Designing a nanobody against Ac120

Target, Ac120 from an unclassified Alphabaculovirus (possibly one domain of the protein): MNRSVERKEAVYLAQTFEAIGYISRAIECYTMAINFSSDANHNDIEMYKQKILDLRAKKMGESKKQQRNLNSFVLIR

Starting nanobody: QVQLVESGGGLVQAGGSLRLSCAASRSDFRVLLMGWYRQAPGKQRELVADIFNYGYTDYADSVKGRFTIARDNAKNTAYLQMNSLKPEDTAVYYCNAVVRRGGIQLLWGQGTQVTVSS

Modelled complex:
Amino acid sequence: MNRSVERKEAVYLAQTFEAIGYISRAIECYTMAINFSSDANHNDIEMYKQKILDLRAKKMGESKKQQRNLNSFVLIR
Amino acid sequence: QVQLVESGGGLVQAGGSLRLSCAASRSDFRVLLMGWYRQAPGKQRELVADIFNYGYTDYADSVKGRFTIARDNAKNTAYLQMNSLKPEDTAVYYCNAVVRRGGIQLLWGQGTQVTVSS
Repeated sequence: MNRSVERKEAVYLAQTFEAIGYISRAIECYTMAINFSSDANHNDIEMYKQKILDLRAKKMGESKKQQRNLNSFVLIR
Repeated sequence: QVQLVESGGGLVQAGGSLRLSCAASRSDFRVLLMGWYRQAPGKQRELVADIFNYGYTDYADSVKGRFTIARDNAKNTAYLQMNSLKPEDTAVYYCNAVVRRGGIQLLWGQGTQVTVSS
């Protein structure tokens, strides 16, 4: 089933969370984008999978360092 | 304009249960995601649980099987059921919501104290 509106929304959220450093949420949102995709979205699905792999690698390399950055987002409007 | 109203914290003995709630003060926009973070003294704030508007949920490994997040879309309210509480669950719990009103806005609650005694 093609859920194009939901897929595009999930991608927008993923990009937003990636930009502000919420790596775990960004991964969750790209996963949802895949779940809302169909066979017609094959190239997009591969891009989402690659983003997830890249984000997982980033989280692993930054986990010790990035815990403190979550506190800075309390004031985001 | 939009605020998150949190409730449900308190003091409880180890093994006990608490239920947190978090409600958006208005309903004129779309709530895409609600969840909880927690922060113990001297520790970093960590993600506890998320629930997305399409029913997807995720949990920190430390709470899987003990905590359950649920959502009442009619009330724009999320609930965190916390069972089998341990002293290490002691923290301030902050509700976080991601809303769409034109653009994306991140909203934080004021925080609610959960204290689990032995």

The site is mostly helical. The target's Leu13, Phe17, Met32 and Phe36 offer greasy surface, with its charged Glu9, Arg25 and Glu28 alongside, and the nanobody meets them with all three CDR loops and part of its framework. Numbering runs sequentially along each chain, without an antibody scheme.

Every structure and outcome here is computed by a predictive model, not measured. Each step makes swaps in the parent, the best nanobody so far, and is compared with it.

Do L33I, V98G and L106K together make the predicted binder–target association less stable?

Result: Yes, it becomes less stable. In the parent, CDR1's Leu33 rests against the target's Phe17 and Arg25, while CDR3's Val98 and Leu106 only graze the surface. The variant cannot be placed reliably, so its contacts are unknown and no swap can be singled out. The parent stays.

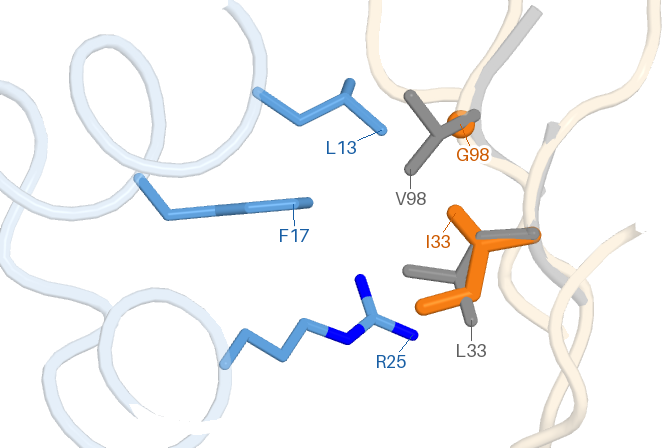
L33I and V98G, laid onto the parent's pose near target Leu13, Phe17 and Arg25, with old side chains gray, new ones orange and target residues blue. Throughout, dashed lines are the polar contacts of just the one model drawn; the text follows the consensus of the predictions, so the two can differ.

What is the predicted binding outcome of Y54T with L106Q?

Result: Impaired binding is predicted. CDR2's Tyr54 lies against the target's Glu6, Met32 and Phe36, and Leu106 brushes its Ile20 and Tyr22. Both swaps reduce nonpolar surface, but with no trustworthy pose the cause stays open. Neither is kept.

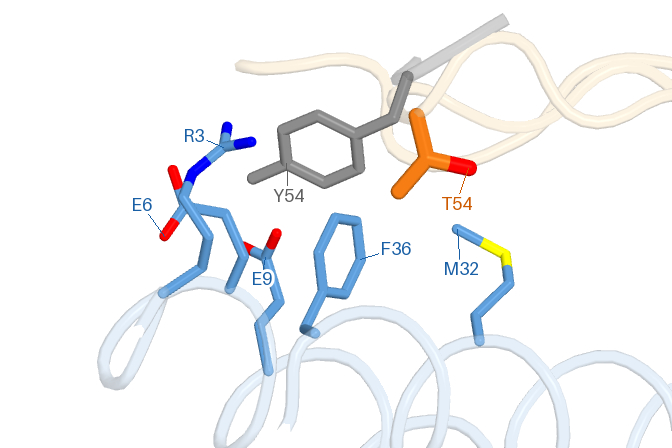
Y54T, laid onto the parent's pose near target Glu6, Met32 and Phe36.

Does D58K undermine the parent's predicted hold on the target?

Result: No, it builds on it. CDR2's Asp58 holds a negative charge close to the target's Glu28. Lysine lies against the same residue with the opposite charge, so relief of repulsion is the likely benefit. D58K is carried forward.

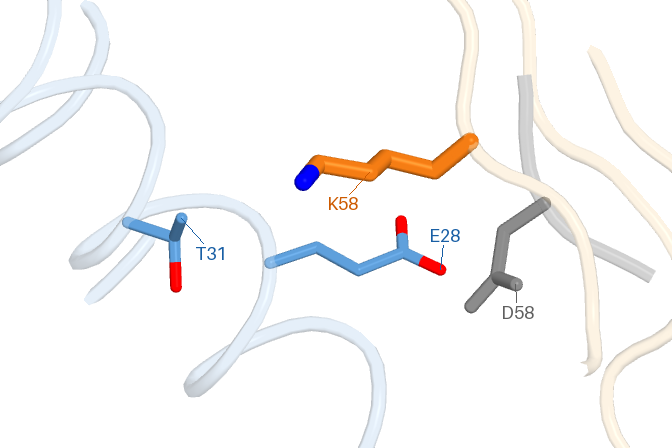
D58K beside target Glu28 and Thr31.

Is the Y54T, Y56S variant predicted to bind less well than the parent?

Result: Yes, weaker binding is predicted. In this parent, Tyr54 touches the target's Glu6 and hydrogen-bonds to Glu9, while Tyr56 covers target Met32 and hydrogen-bonds to Asn35. Losing both rings may strip too much from CDR2, though the variant's placement is too uncertain to tell. The parent stays.

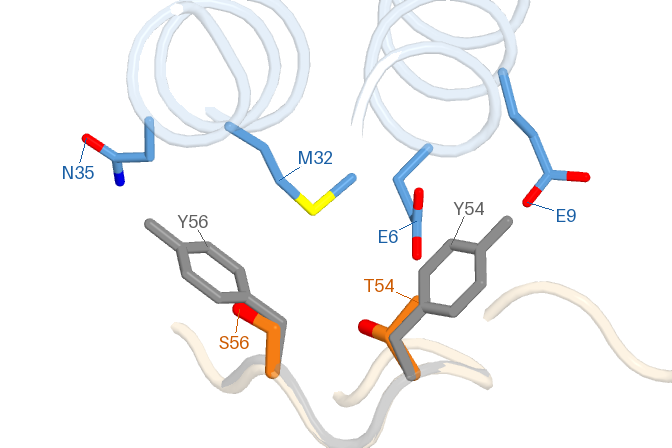
Y54T and Y56S, laid onto the parent's pose near target Glu6, Glu9, Met32 and Asn35.

Do F52Y and Y54T make the modelled association less stable?

Result: No, it becomes far more stable. CDR2's Phe52 sits on the target's Cys29 and Met32. Tyrosine keeps those contacts and reaches target Glu28, adding a hydrogen bond. Thr54 exchanges the target's Glu6 and Glu9 for Met32 and Phe36. Since Y54T also appears in two losing variants, its value may depend on its partners. Both swaps enter the parent.

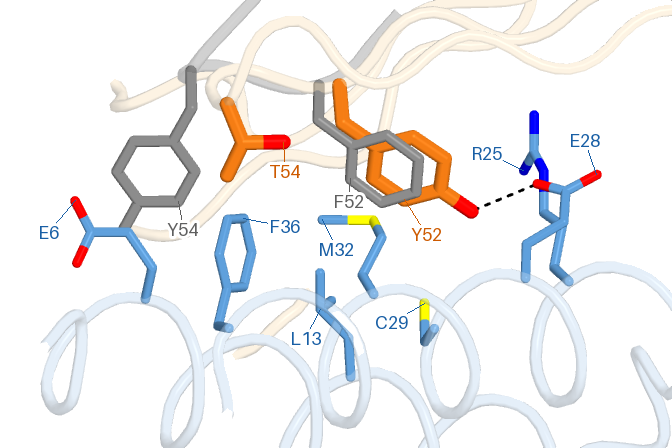
F52Y and Y54T among target Glu28, Cys29, Met32 and Phe36.

Characterise the predicted binding outcome of L32H with N96W.

Result: Greatly impaired binding is predicted. Like the leucine it replaces, CDR1's His32 touches target Leu13, and it adds Tyr12 and a hydrogen bond to Glu9. In CDR3, Asn96's hydrogen bond to target Arg25 gives way to tryptophan lying against Arg25 and Tyr22. The nanobody shifts, and its Leu33 leaves target Phe17. The new contacts apparently do not make up for the disturbed fit, and both swaps are dropped.

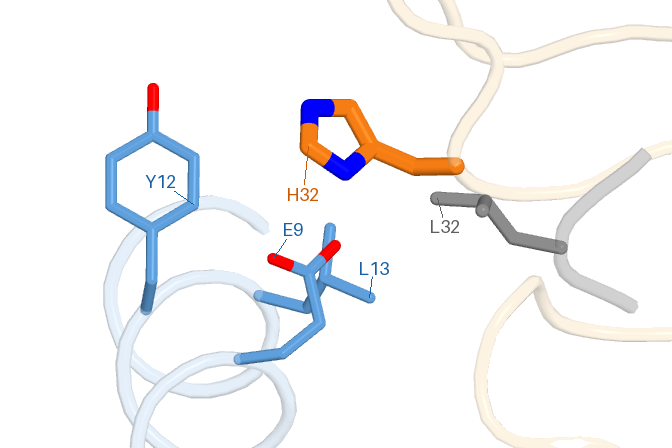
L32H beside target Glu9, Tyr12 and Leu13.

Does R30K undermine what the parent does well in the model?

Result: No, it keeps pace. Lysine preserves the salt bridge from CDR1's Arg30 to the target's Glu9, suggesting that either positive side chain serves. A hydrogen bond appearing between nanobody Gln44 and target Gln66 brings no evident benefit. Arg30 stays.

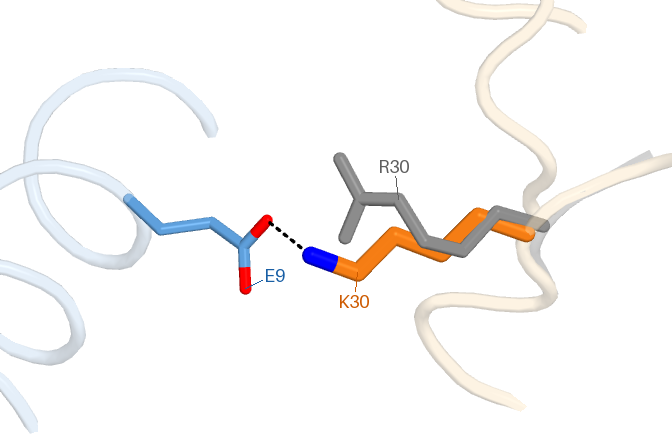
R30K beside target Glu9.

Are L32D, L33F and G35K together expected to weaken binding?

Result: Yes, much weaker binding is expected. In CDR1, aspartate replaces a leucine lying on target Leu13, phenylalanine enlarges the residue facing Phe17 and Arg25, and lysine puts a positive charge where glycine skims Arg25. Each could plausibly hurt, but no dependable pose emerges to separate them. All are discarded.

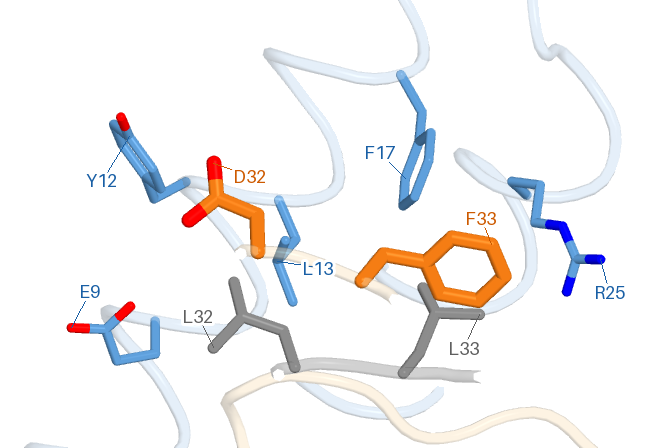
L32D and L33F near target Leu13, Phe17 and Arg25.

Do V98D and L106T make the predicted association less stable?

Result: Yes, it becomes less stable. The nanobody's Val98 now leans on target Phe17, and aspartate puts a charge against that nonpolar ring, probably a poor match. Thr106 trades leucine's packing against target Ile20 and Tyr22 for a hydrogen bond to Tyr22. The pose also moves, and nanobody Leu33 loses Phe17. The parent stays.

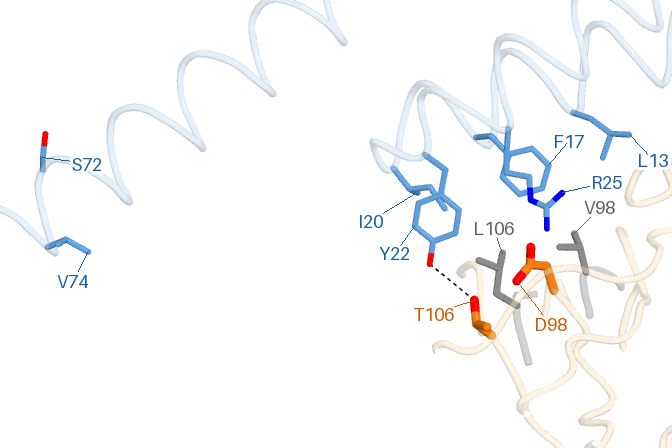
V98D and L106T near target Phe17, Ile20 and Tyr22.

What binding outcome is predicted for Y52S?

Result: Greatly impaired binding is predicted. The nanobody's Tyr52 spans the target's Glu28, Cys29 and Met32 and hydrogen-bonds to Glu28. With serine, the model finds no convincing placement. A hydroxyl alone seems insufficient without the ring that fills the space and gives it reach. Tyr52 stays.

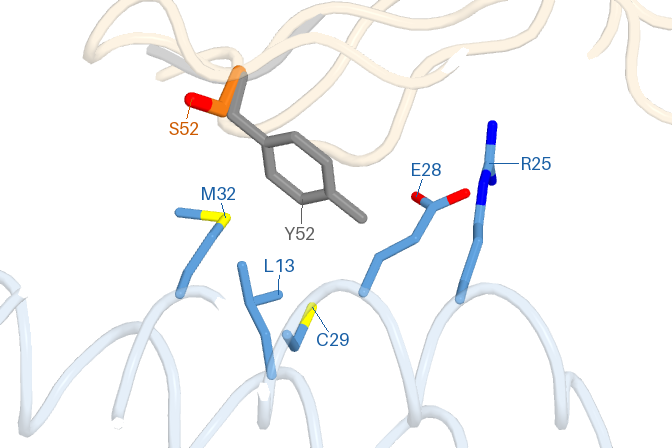
Y52S, laid onto the parent's pose near target Glu28, Cys29 and Met32.

Do L32Y and I104F undermine the parent's predicted binding?

Result: Yes, severely. The nanobody's Tyr32 still meets target Leu13, and CDR3's Phe104 keeps the target's Tyr12 and Leu13 but loses isoleucine's contact with Thr16. Nanobody Arg100 also slips off target Tyr12, and Leu106 off Ile20. The larger rings may prevent CDR3 from settling closely. Neither is kept.

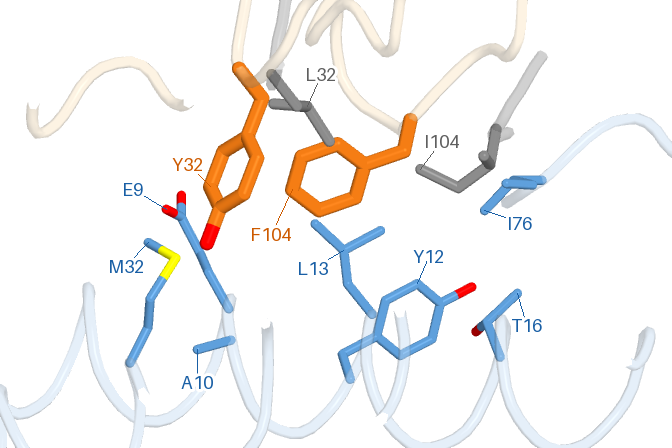
L32Y and I104F near target Tyr12, Leu13 and Thr16.

Is weaker binding predicted for Y52F with T54S?

Result: Yes, far weaker binding is predicted. The nanobody's Phe52 cannot hydrogen-bond to target Glu28 and, in a shifted pose, lies on Glu9, Leu13 and Met32. Ser54 leaves the target's Met32 and Phe36 to hydrogen-bond with Glu9, while nanobody Arg30 loses its salt bridge there. Tyrosine's hydroxyl, threonine's methyl or both may help hold CDR2 in place. The parent stays.

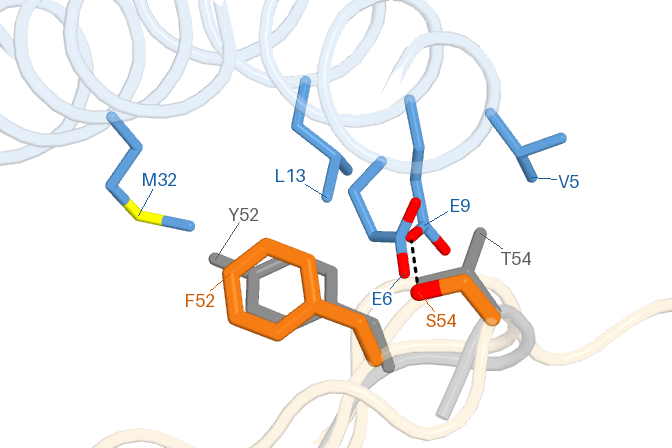
Y52F and T54S near target Glu9, Leu13 and Met32, with the parent laid onto the new pose.

Does L33F make the computed association less stable?

Result: Yes, it becomes less stable. The nanobody's Leu33 fits against the target's Phe17 and Arg25, whereas phenylalanine lies on Glu28, Cys29 and Met32. That is the patch used by nanobody Tyr52, which loses its hydrogen bond to Glu28 and bonds to Glu9 instead. The bigger ring seems to displace a useful neighbour. Leu33 stays.

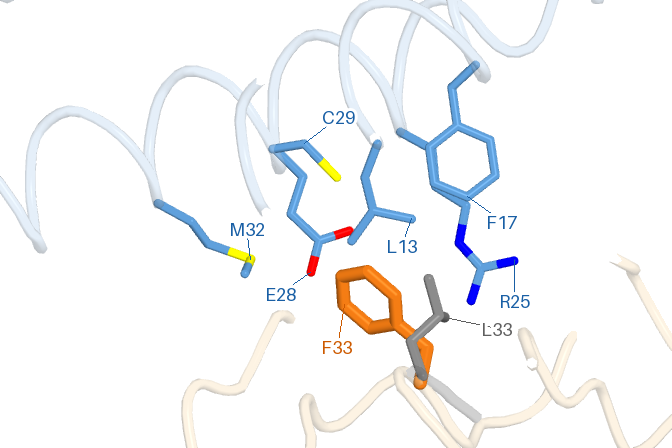
L33F among target Phe17, Arg25, Glu28, Cys29 and Met32.

Characterise the predicted effect of G35Y on binding.

Result: Predicted binding is essentially unchanged. The nanobody's Gly35 only skims target Arg25, and tyrosine makes just glancing contact with Arg25 and Ile76. The pose shifts, with nanobody Tyr52 gaining target Phe17 and a hydrogen bond to Arg25 but losing its packing against Glu28. Gains and losses appear to cancel, and Gly35 stays.

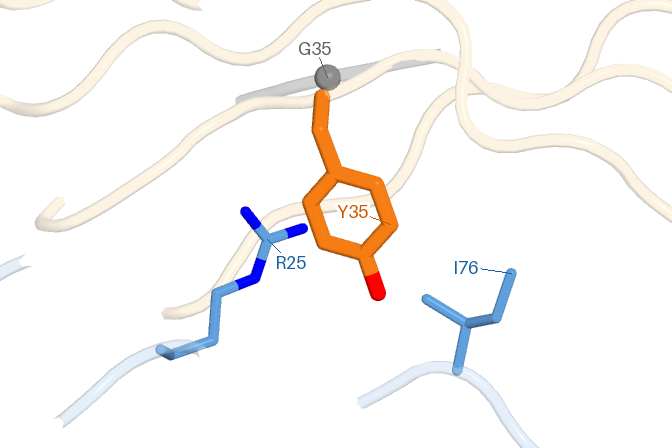
G35Y near target Arg25 and Ile76, with the parent laid onto the new pose.

Do N53S, R101G and L106E undermine the parent's modelled grip?

Result: No, they build on it. CDR2's Ser53 hydrogen-bonds to target Glu9, which asparagine hardly reaches. Position 101 in CDR3 has no lasting target contact before or after. Nanobody Glu106 gives up target Ile20 but stays against Tyr22, hydrogen-bonds to it and forms a salt bridge with Arg77. As the pose shifts, the nanobody's Tyr37 and Tyr52 gain hydrogen bonds to target Arg25. The new polar contacts may explain the gain, but no swap is tested alone. All three are carried forward.

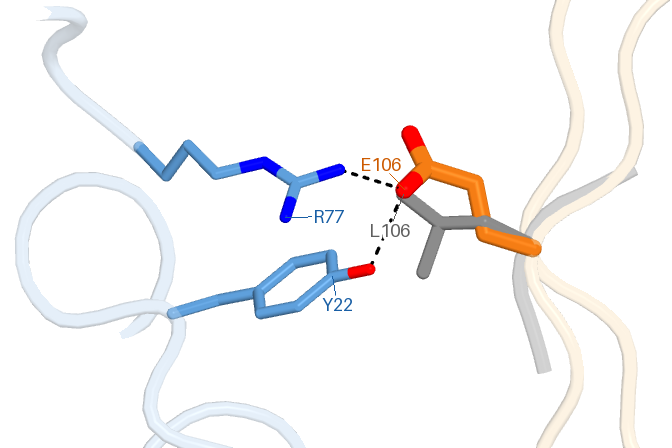
L106E beside target Tyr22 and Arg77, with the previous parent laid onto the new pose.

Is the D50E variant expected to bind less well than the parent?

Result: No, comparable binding is expected. Glutamate keeps the salt bridge from CDR2's Asp50 to target Arg25, though the longer side chain brings its charge near target Glu28. Nanobody Glu106 also loses its bridge to target Arg77, hinting that this link is not essential. Asp50 stays.

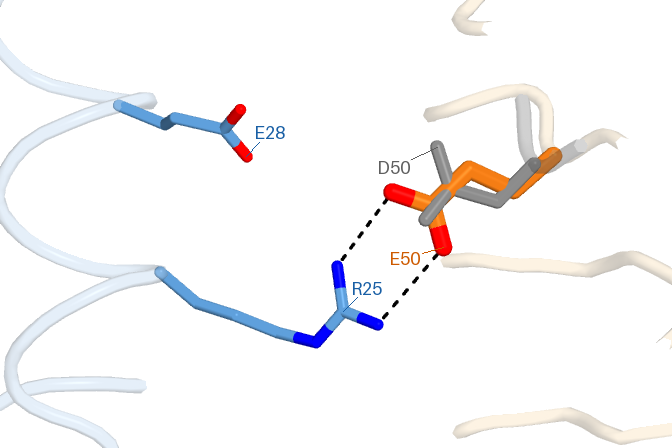
D50E beside target Arg25 and Glu28.

Do L33R, K58Y and E106Y make the predicted association less stable?

Result: Yes, far less stable. The nanobody's Arg33 keeps leucine's contacts but sets a positive charge beside target Arg25. Tyr58 abandons the salt bridge that lysine now makes with target Glu28 and lies against Arg77. Tyr106 exchanges glutamate's polar links for packing on the target's Phe17, Ile20 and Tyr22. Poorer charge matching is a likely cause, and the parent stays.

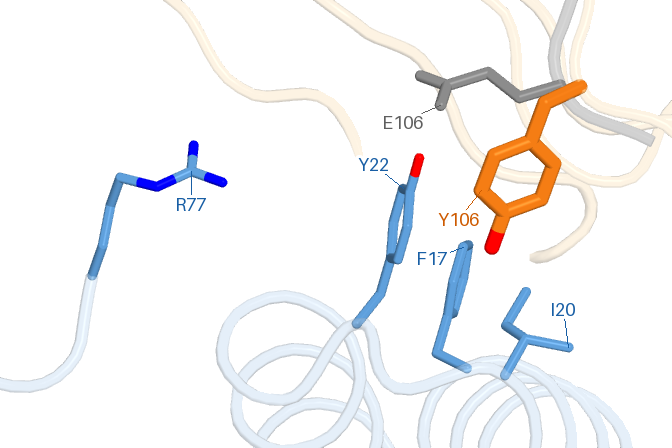
E106Y among target Phe17, Ile20, Tyr22 and Arg77.

The best design overall carries F52Y, N53S, Y54T, D58K, R101G and L106E. It has a confidently modelled interface and is predicted to bind far better than the start.

Final nanobody: QVQLVESGGGLVQAGGSLRLSCAASRSDFRVLLMGWYRQAPGKQRELVADIYSTGYTKYADSVKGRFTIARDNAKNTAYLQMNSLKPEDTAVYYCNAVVRGGGIQELWGQGTQVTVSS

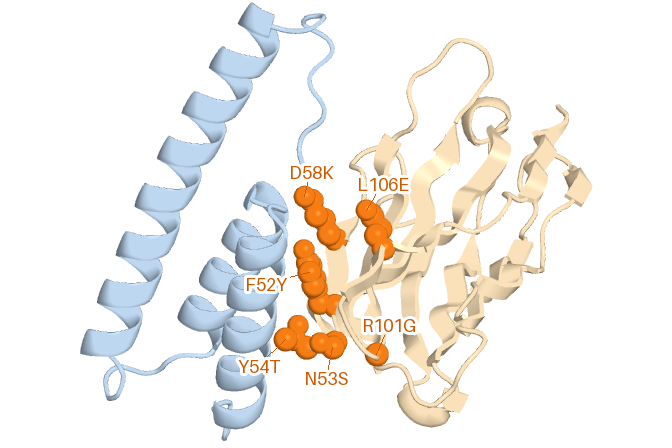
The whole final complex, with the target pale blue, the nanobody pale orange and side chains that differ from the start as orange spheres.

What does this target want from a binder? The predictions favor tyrosine at nanobody position 52, covering the target's Leu13, Phe17, Cys29 and Met32 while hydrogen-bonding to Arg25 and Glu28. Alongside it, they favor threonine at 54 against target Met32 and Phe36, with Tyr56 retained. Leucines at 32 and 33, valine at 98 and isoleucine at 104 suit the greasy stretch from target Leu13 to Ile20.

Around this core, the predictions favor matched charges: positive at 30 for target Glu9, positive at 58 for Glu28, and negative at 50 for Arg25. Serine at 53 and glutamate at 106 add polar links, though their support comes only as a group with Gly101. The predictions argue against shrinking residue 52, putting phenylalanine at 33 or placing an acid at 58. Less certainly, because the swaps come in combination, they disfavor rings at 32 and 104 and charges on the greasy patch.